# Editing an antibody Fv against a SHOCT-like domain-containing protein

The target is a SHOCT-like domain-containing protein: MKIIEVKDGSPIKGETEPMTEEQLQREYDFYIAESIIRMLQKEGKITEDERQKISALNRQKFSPKLAEIMS

The starting Fv, with VH and VL each numbered sequentially: VH: QVQLVQSGAEVKKPGASVKVSCKASGYTFSLYPINWVRQATGQGLEWMGGMNLALDKVGYAQKFQGRVTMTTNTAISTAYMELSSLRSEDTAVYYCVRLSFEEGGPTIVPWFDPWGQGTLVTVSS VL: QSVLTQPPSASGTPGQRVTISCSGSSSKIGNFFISWYQQLPGTAPKLLIYSNNKRPSGVPDRFSGSKSGTSASLAIGGLQSEDEADYYCAAIELIGLLILVFGGGTRLTVL

All structures and binding effects here are model predictions, and experiments might show something different.

1. Can VH Ile108Phe be regarded as beneficial for engaging the target? Yes, it is predicted to help. The starting design has no reliable placement on the target. With the edit, this CDR-H3 residue lies against Asp29, Ile32, Ala33 and Ile36 of a target helix, and its backbone hydrogen-bonds to Gln25 and Asp29. The broad ring probably anchors the loop on this largely nonpolar patch. The mutant becomes the current lead.

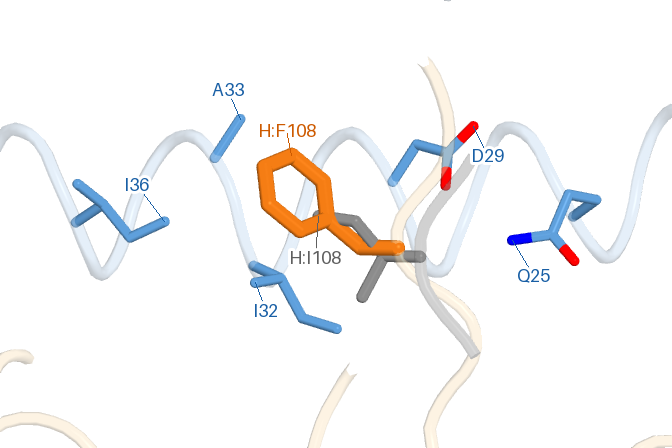
VH Ile108Phe near target Gln25, Asp29, Ile32, Ala33 and Ile36, with the old side chain gray, the new one orange and target residues blue. Here and below, any dashes link polar atoms that lie close in one sampled model; the text goes by what most predictions agree on, which may be fewer bonds.

2. True or false: VH Asn52Met makes the Fv a weaker binder. True, it is predicted to be much weaker. Asn52 in CDR-H2 hydrogen-bonds to target Tyr31, and with methionine the complex can no longer be placed with confidence. A longer, greasy side chain seems a poor substitute for that compact amide, so Asn52 stays.

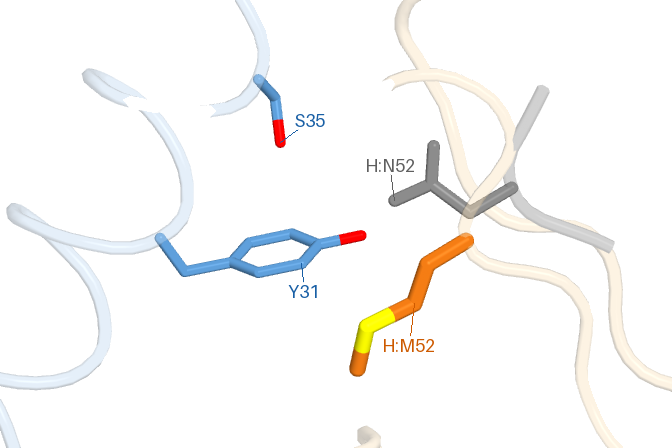
VH Asn52Met with target Tyr31 and Ser35.

3. How would you describe the impact of VH Lys57Gln on binding? Strongly positive, the prediction says. The CDR-H2 lysine hydrogen-bonds to the backbone of target Ile69 and Met70. Glutamine instead rests on target Ile4 and hydrogen-bonds to Tyr31, while nearby VH Leu55 gains contact with target Glu34, Ser35 and Arg38. The shorter, neutral side chain may let the loop settle closer to the helix. This is now the current lead.

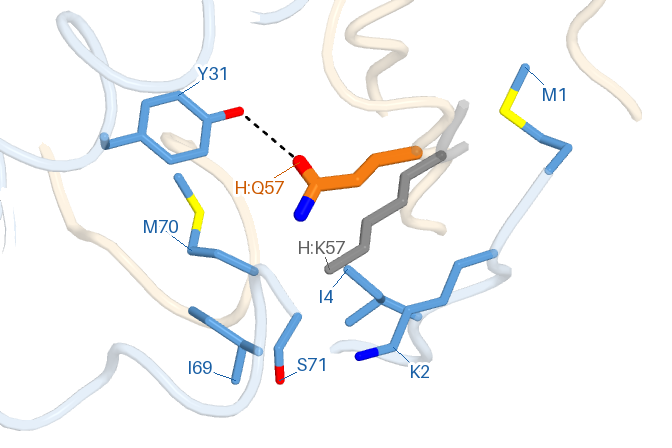
VH Lys57Gln with target Ile4, Tyr31, Ile69 and Met70.

4. Is VL Leu94Gln beneficial? No, it is predicted to be highly detrimental. Leu94 in CDR-L3 nestles against target Glu27, Tyr31 and Leu66, which glutamine only grazes. VH Gln57 also loses its hydrogen bond to Tyr31, and VH Gln65 and VL Lys28 lose target Glu5 and Pro18, respectively. In this background, looser packing appears to unsettle both chains. The edit is set aside.

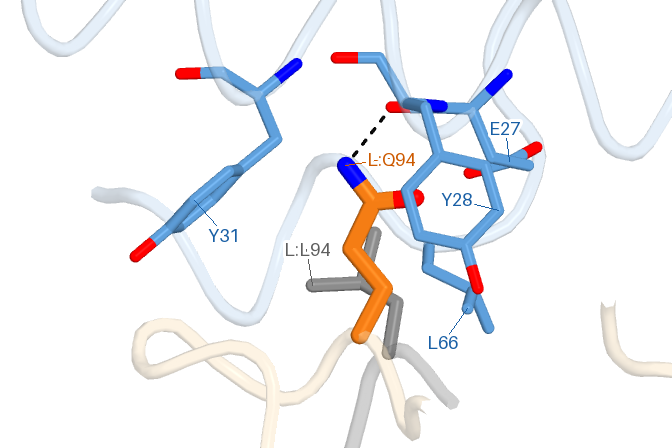
VL Leu94Gln with target Glu27, Tyr28, Tyr31 and Leu66.

5. True or false: VL Glu93Pro weakens binding. True, and the predicted loss is large. Glu93 touches target Ile12 and hydrogen-bonds to its backbone, whereas proline just brushes Gly9 and Tyr28. Its CDR-L3 neighbors Leu94, Leu97 and Leu98 lose contact with target Tyr31, Ile4 and Tyr28, respectively. Proline's rigid ring probably distorts the loop, and Glu93 is kept.

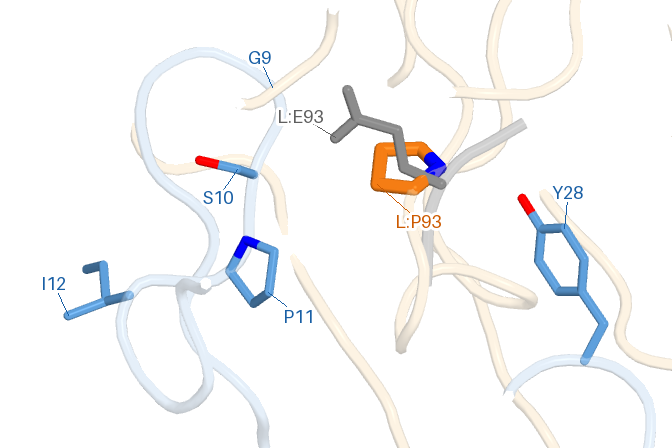
VL Glu93Pro with target Gly9, Ile12 and Tyr28.

6. What impact does VL Ser27Val have on binding? Negligible, most likely. Neither serine nor valine at this CDR-L1 position makes lasting contact with the target, so the added nonpolar surface has no partner. VL Ile95 shifts from target Pro11 to Val6 with no apparent net effect. The current lead is unchanged.

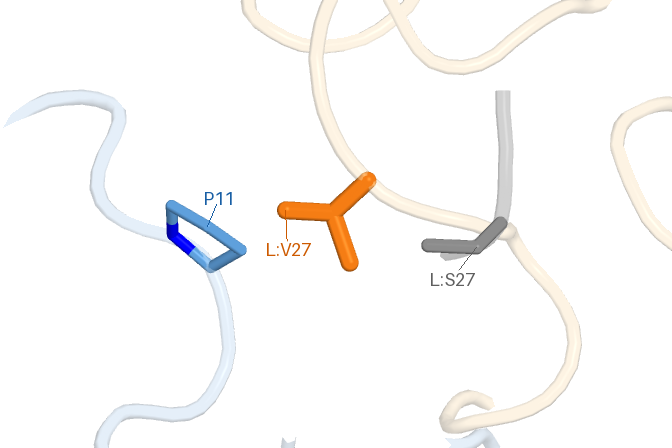
VL Ser27Val with target Pro11, showing the old binder overlaid on the new pose.

7. Does VH Val58Tyr help the Fv engage its target? No, it is predicted to be detrimental. Val58 in CDR-H2 pairs backbone to backbone with Lys2 and Ile4 of the target's N-terminal strand, and its side chain meets Met1 and Ile3. Tyrosine keeps the pairing but loses Ile3, while VH Met51 and Asp56 lose target Met1. The ring may be too bulky here, so valine stays.

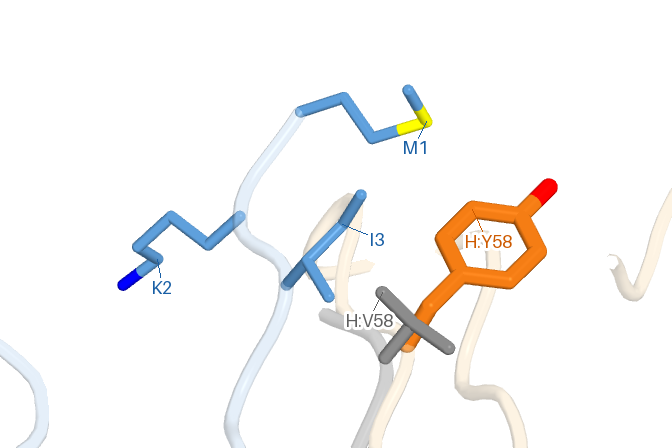
VH Val58Tyr with target Met1, Lys2 and Ile3.

8. True or false: VH Phe101Trp makes the Fv a weaker binder. False, it is predicted to become stronger. Both rings at this CDR-H3 position lie on target Ile32, and elsewhere VL Ile95 picks up target Val6. The larger indole may cover Ile32 better, though the contacts alone do not explain the gain. The mutant takes over as the current lead.

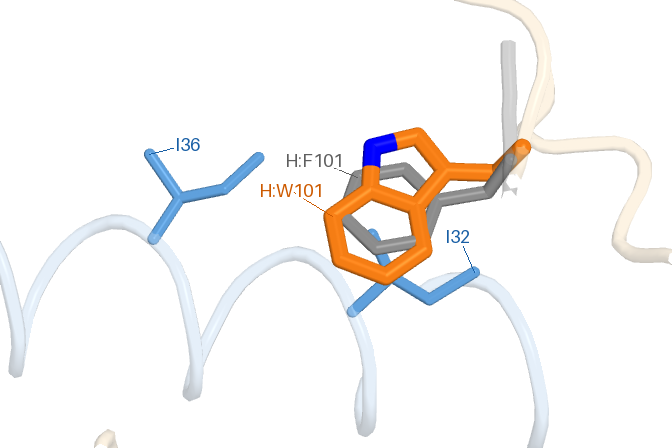
VH Phe101Trp with target Ile32 and Ile36.

9. How does VL Leu94Asp affect binding? Very negatively, according to the prediction. Leucine's contacts with target Glu27, Tyr31 and Leu66 give way to a complex with no dependable arrangement. Aspartate is short and would put a negative charge beside Glu27 and a nonpolar surface, a plausible cause. The edit is dropped.

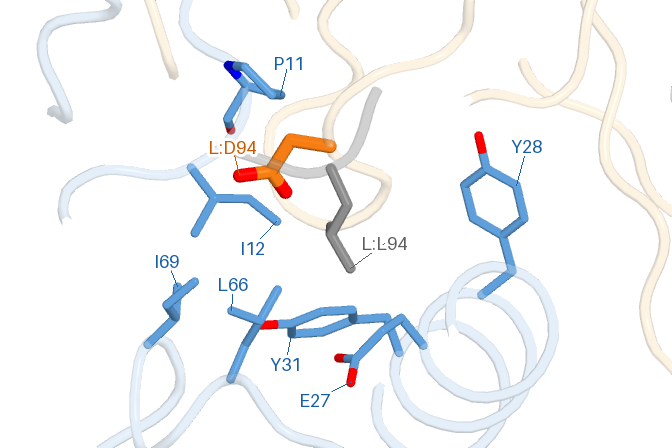
VL Leu94Asp with target Glu27, Tyr31 and Leu66.

10. Can VL Phe32Pro be counted as beneficial? No, it is predicted to be inconsequential. The CDR-L1 phenylalanine leans on target Ile12, while proline only skims Leu24 and Tyr28. VH Pro110 loses target Tyr28, VL Asn31 its hydrogen bond to the Met19 backbone, and VL Phe33 its contact with Glu21. Why these losses cost so little is unclear. Phe32 remains.

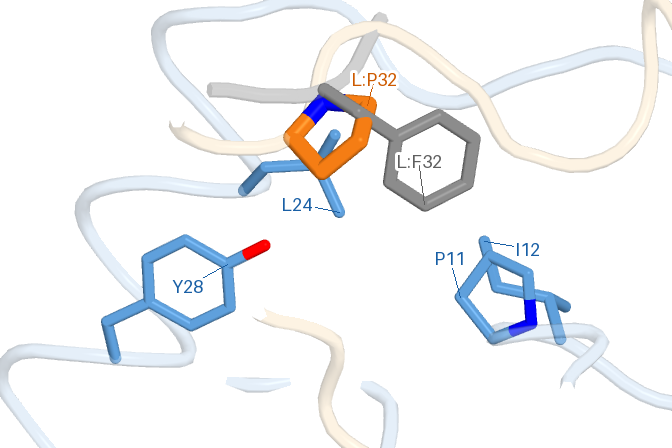
VL Phe32Pro with target Ile12, Leu24 and Tyr28.

11. True or false: VH Leu55Met weakens binding. False; predicted binding barely shifts. Leucine in CDR-H2 sits against target Tyr31, Glu34 and Ser35, and methionine keeps those contacts while reaching Arg38. Either nonpolar side chain seems adequate on this stretch of helix, and the current lead keeps leucine.

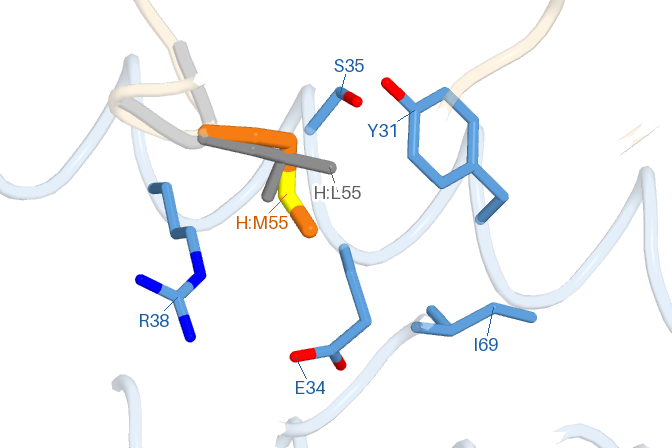
VH Leu55Met with target Tyr31, Glu34, Ser35 and Arg38.

12. How would you describe the impact of VH Met51Trp? Sharply negative, most likely. Met51 in CDR-H2 touches target Met1, but tryptophan finds no stable partner on the target. VH Asp56 also loses Met1 and VL Phe33 loses target Glu21, although VH Leu55 gains target Met70. The rigid indole probably cannot fit where flexible methionine does. Met51 stays.

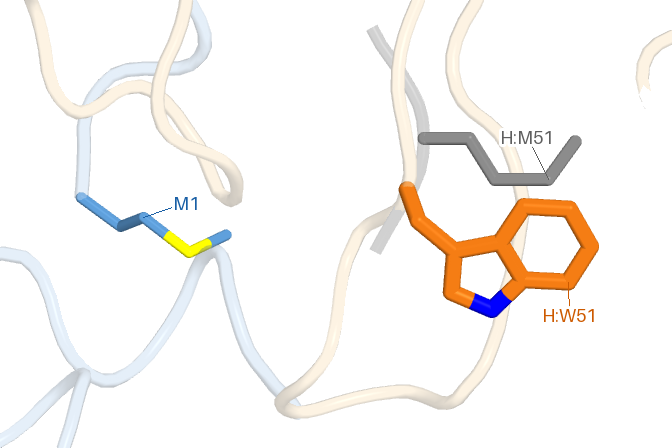
VH Met51Trp with target Met1.

13. Are VH Thr107His and VL Leu94Gln beneficial together? Yes, the pair is predicted to improve binding. In CDR-H3, histidine keeps threonine's contacts with target Gln25 and Asp29 and adds a hydrogen bond to Asp29. VL Gln94 holds target Glu27 and Leu66 but gives up Tyr31. VH Asn52 gains packing on Tyr31, VH Gln57 bonds to the target Met70 backbone, and VH Gln62 trades target Glu5 for a bond to the Asp8 backbone. Histidine is a tempting explanation, since Leu94Gln alone did badly on an earlier lead, but it is never tested by itself. Both edits enter the current lead.

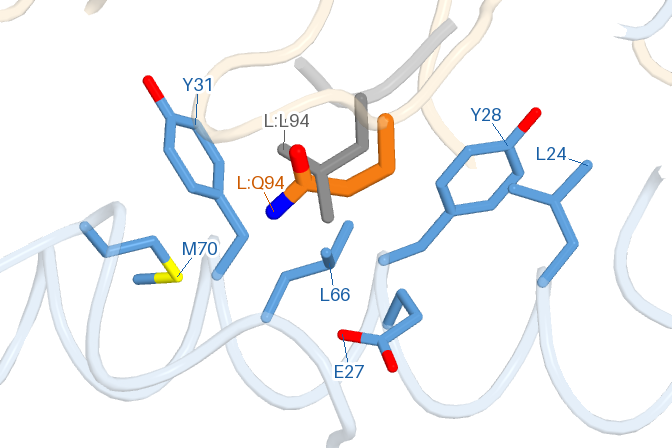
VL Leu94Gln with target Glu27, Tyr31, Leu66 and Met70.

14. True or false: VL Ile95Met makes the Fv a weaker binder. False, the model expects a stronger one. Isoleucine in CDR-L3 touches target Val6, whereas methionine spans Val6 and Pro11 in the adjoining loop, probably thanks to its longer, flexible chain. VH Gln62 returns from target Asp8 to Glu5, while VH Asn52 loses its packing on target Tyr31 and VL Val3 loses target Lys13. The edit is carried forward.

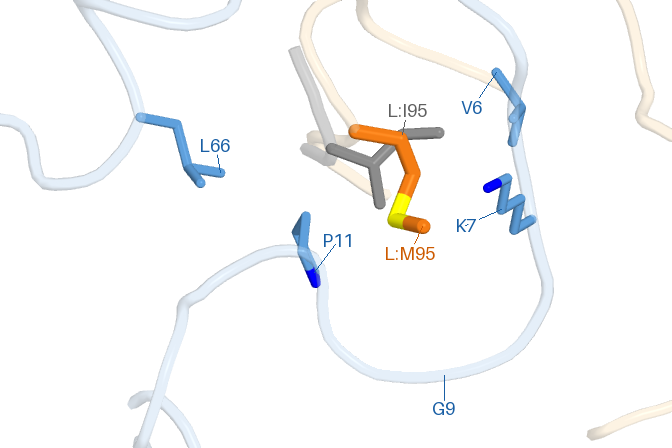
VL Ile95Met with target Val6 and Pro11.

15. What does VL Ile92Val do to binding? Very little, most likely. Both residues at this CDR-L3 position lie against target Tyr28 and hydrogen-bond to it through their own backbone. Isoleucine's extra carbon appears dispensable, but removing it brings no gain, so the current lead stands.

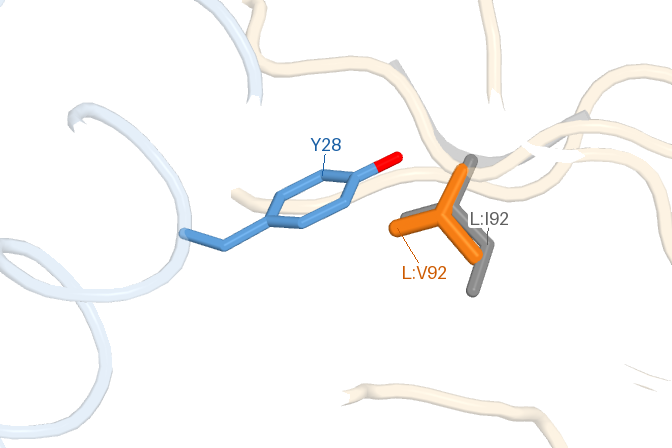
VL Ile92Val with target Tyr28.

16. Can VL Leu97Phe be regarded as beneficial? No, it is predicted to be detrimental. Leu97 in CDR-L3 bridges Ile4 on the target's strand and Tyr31 on its helix. Phenylalanine retains only Ile4, and VH Gln57 also loses its packing on Tyr31, although VH Asp56 gains target Met1. The flat ring seems to suit this junction less well, and leucine is kept.

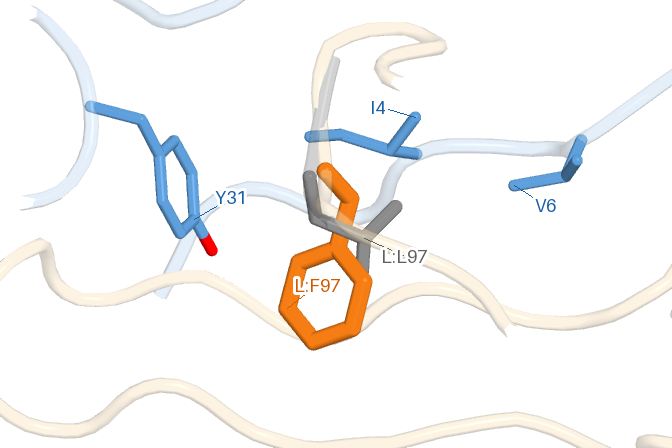
VL Leu97Phe with target Ile4, Val6 and Tyr31.

17. True or false: VL Leu98Tyr weakens binding. True, it is predicted to be weaker. Tyrosine preserves this CDR-L3 leucine's contacts with target Tyr28 and Tyr31 and adds a hydrogen bond to the Tyr28 backbone. Yet VH Gln57 loses its packing on Tyr31, VL Phe33 loses target Glu21 and VL Gln94 loses target Glu27, while VH Asp56 gains target Met1. Accommodating the ring may cost more than the new bond returns, so Leu98 stays.

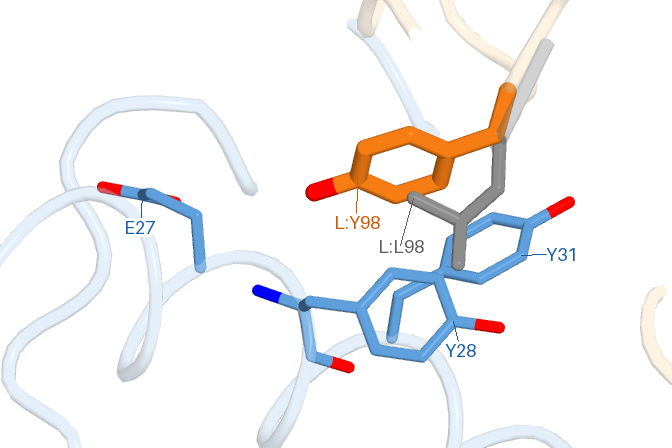
VL Leu98Tyr with target Glu27, Tyr28 and Tyr31.

The best design overall is the mutant from step 14, carrying VH Lys57Gln, Phe101Trp, Thr107His and Ile108Phe with VL Leu94Gln and Ile95Met. It has a confidently modelled interface and is predicted to bind far better than the start.

Its sequence is: VH: QVQLVQSGAEVKKPGASVKVSCKASGYTFSLYPINWVRQATGQGLEWMGGMNLALDQVGYAQKFQGRVTMTTNTAISTAYMELSSLRSEDTAVYYCVRLSWEEGGPHFVPWFDPWGQGTLVTVSS VL: QSVLTQPPSASGTPGQRVTISCSGSSSKIGNFFISWYQQLPGTAPKLLIYSNNKRPSGVPDRFSGSKSGTSASLAIGGLQSEDEADYYCAAIEQMGLLILVFGGGTRLTVL

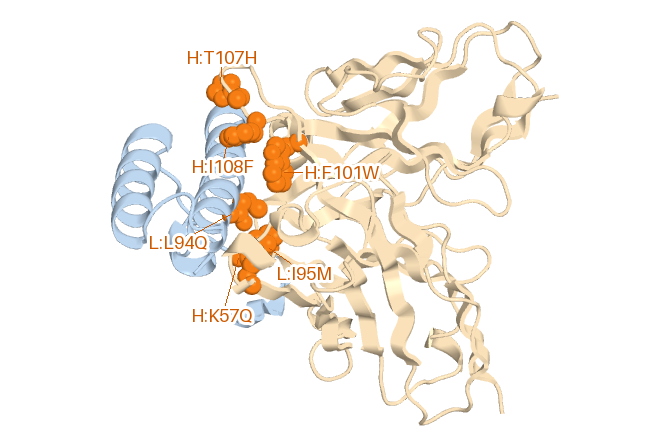
The final complex, with the target pale blue, the binder pale orange and side chains that differ from the start as orange spheres.

What does this target want from a binder? The predictions favor gripping its N-terminal strand and the helix around Tyr31 together. On the strand, VH Val58, Tyr60 and Gln62 pair with the target backbone from Lys2 to Val6. Nonpolar side chains of modest size cover the strand and adjoining loop: VH Met51 and Val58 at target Met1, and VL Met95 across Val6 and Pro11.

On the helix, the predictions favor large aromatics at VH 101 and 108 over target Ile32, with Phe108 extending to Ile36. Target Tyr31 is best served by neutral amides at VH 52 and 57 and leucines at VL 97 and 98. Polar partners complete the interface, with VH His107 bonding to target Asp29, VH Asp56 forming salt bridges with target Arg38 and Lys42, and VL Lys67 with target Glu21.

The predictions argue against aromatic rings at VH 51 and 58 or VL 97 and 98, methionine at VH 52, proline at VL 93 and aspartate at VL 94. Glutamine at VL 94 is supported only alongside VH His107, in a design that already has VH Trp101. The swaps tried at VL 27, 32 and 92 and VH 55 make little predicted difference. Above all, judge an edit by its neighbors too, since a new hydrogen bond may not repay the packing lost around it.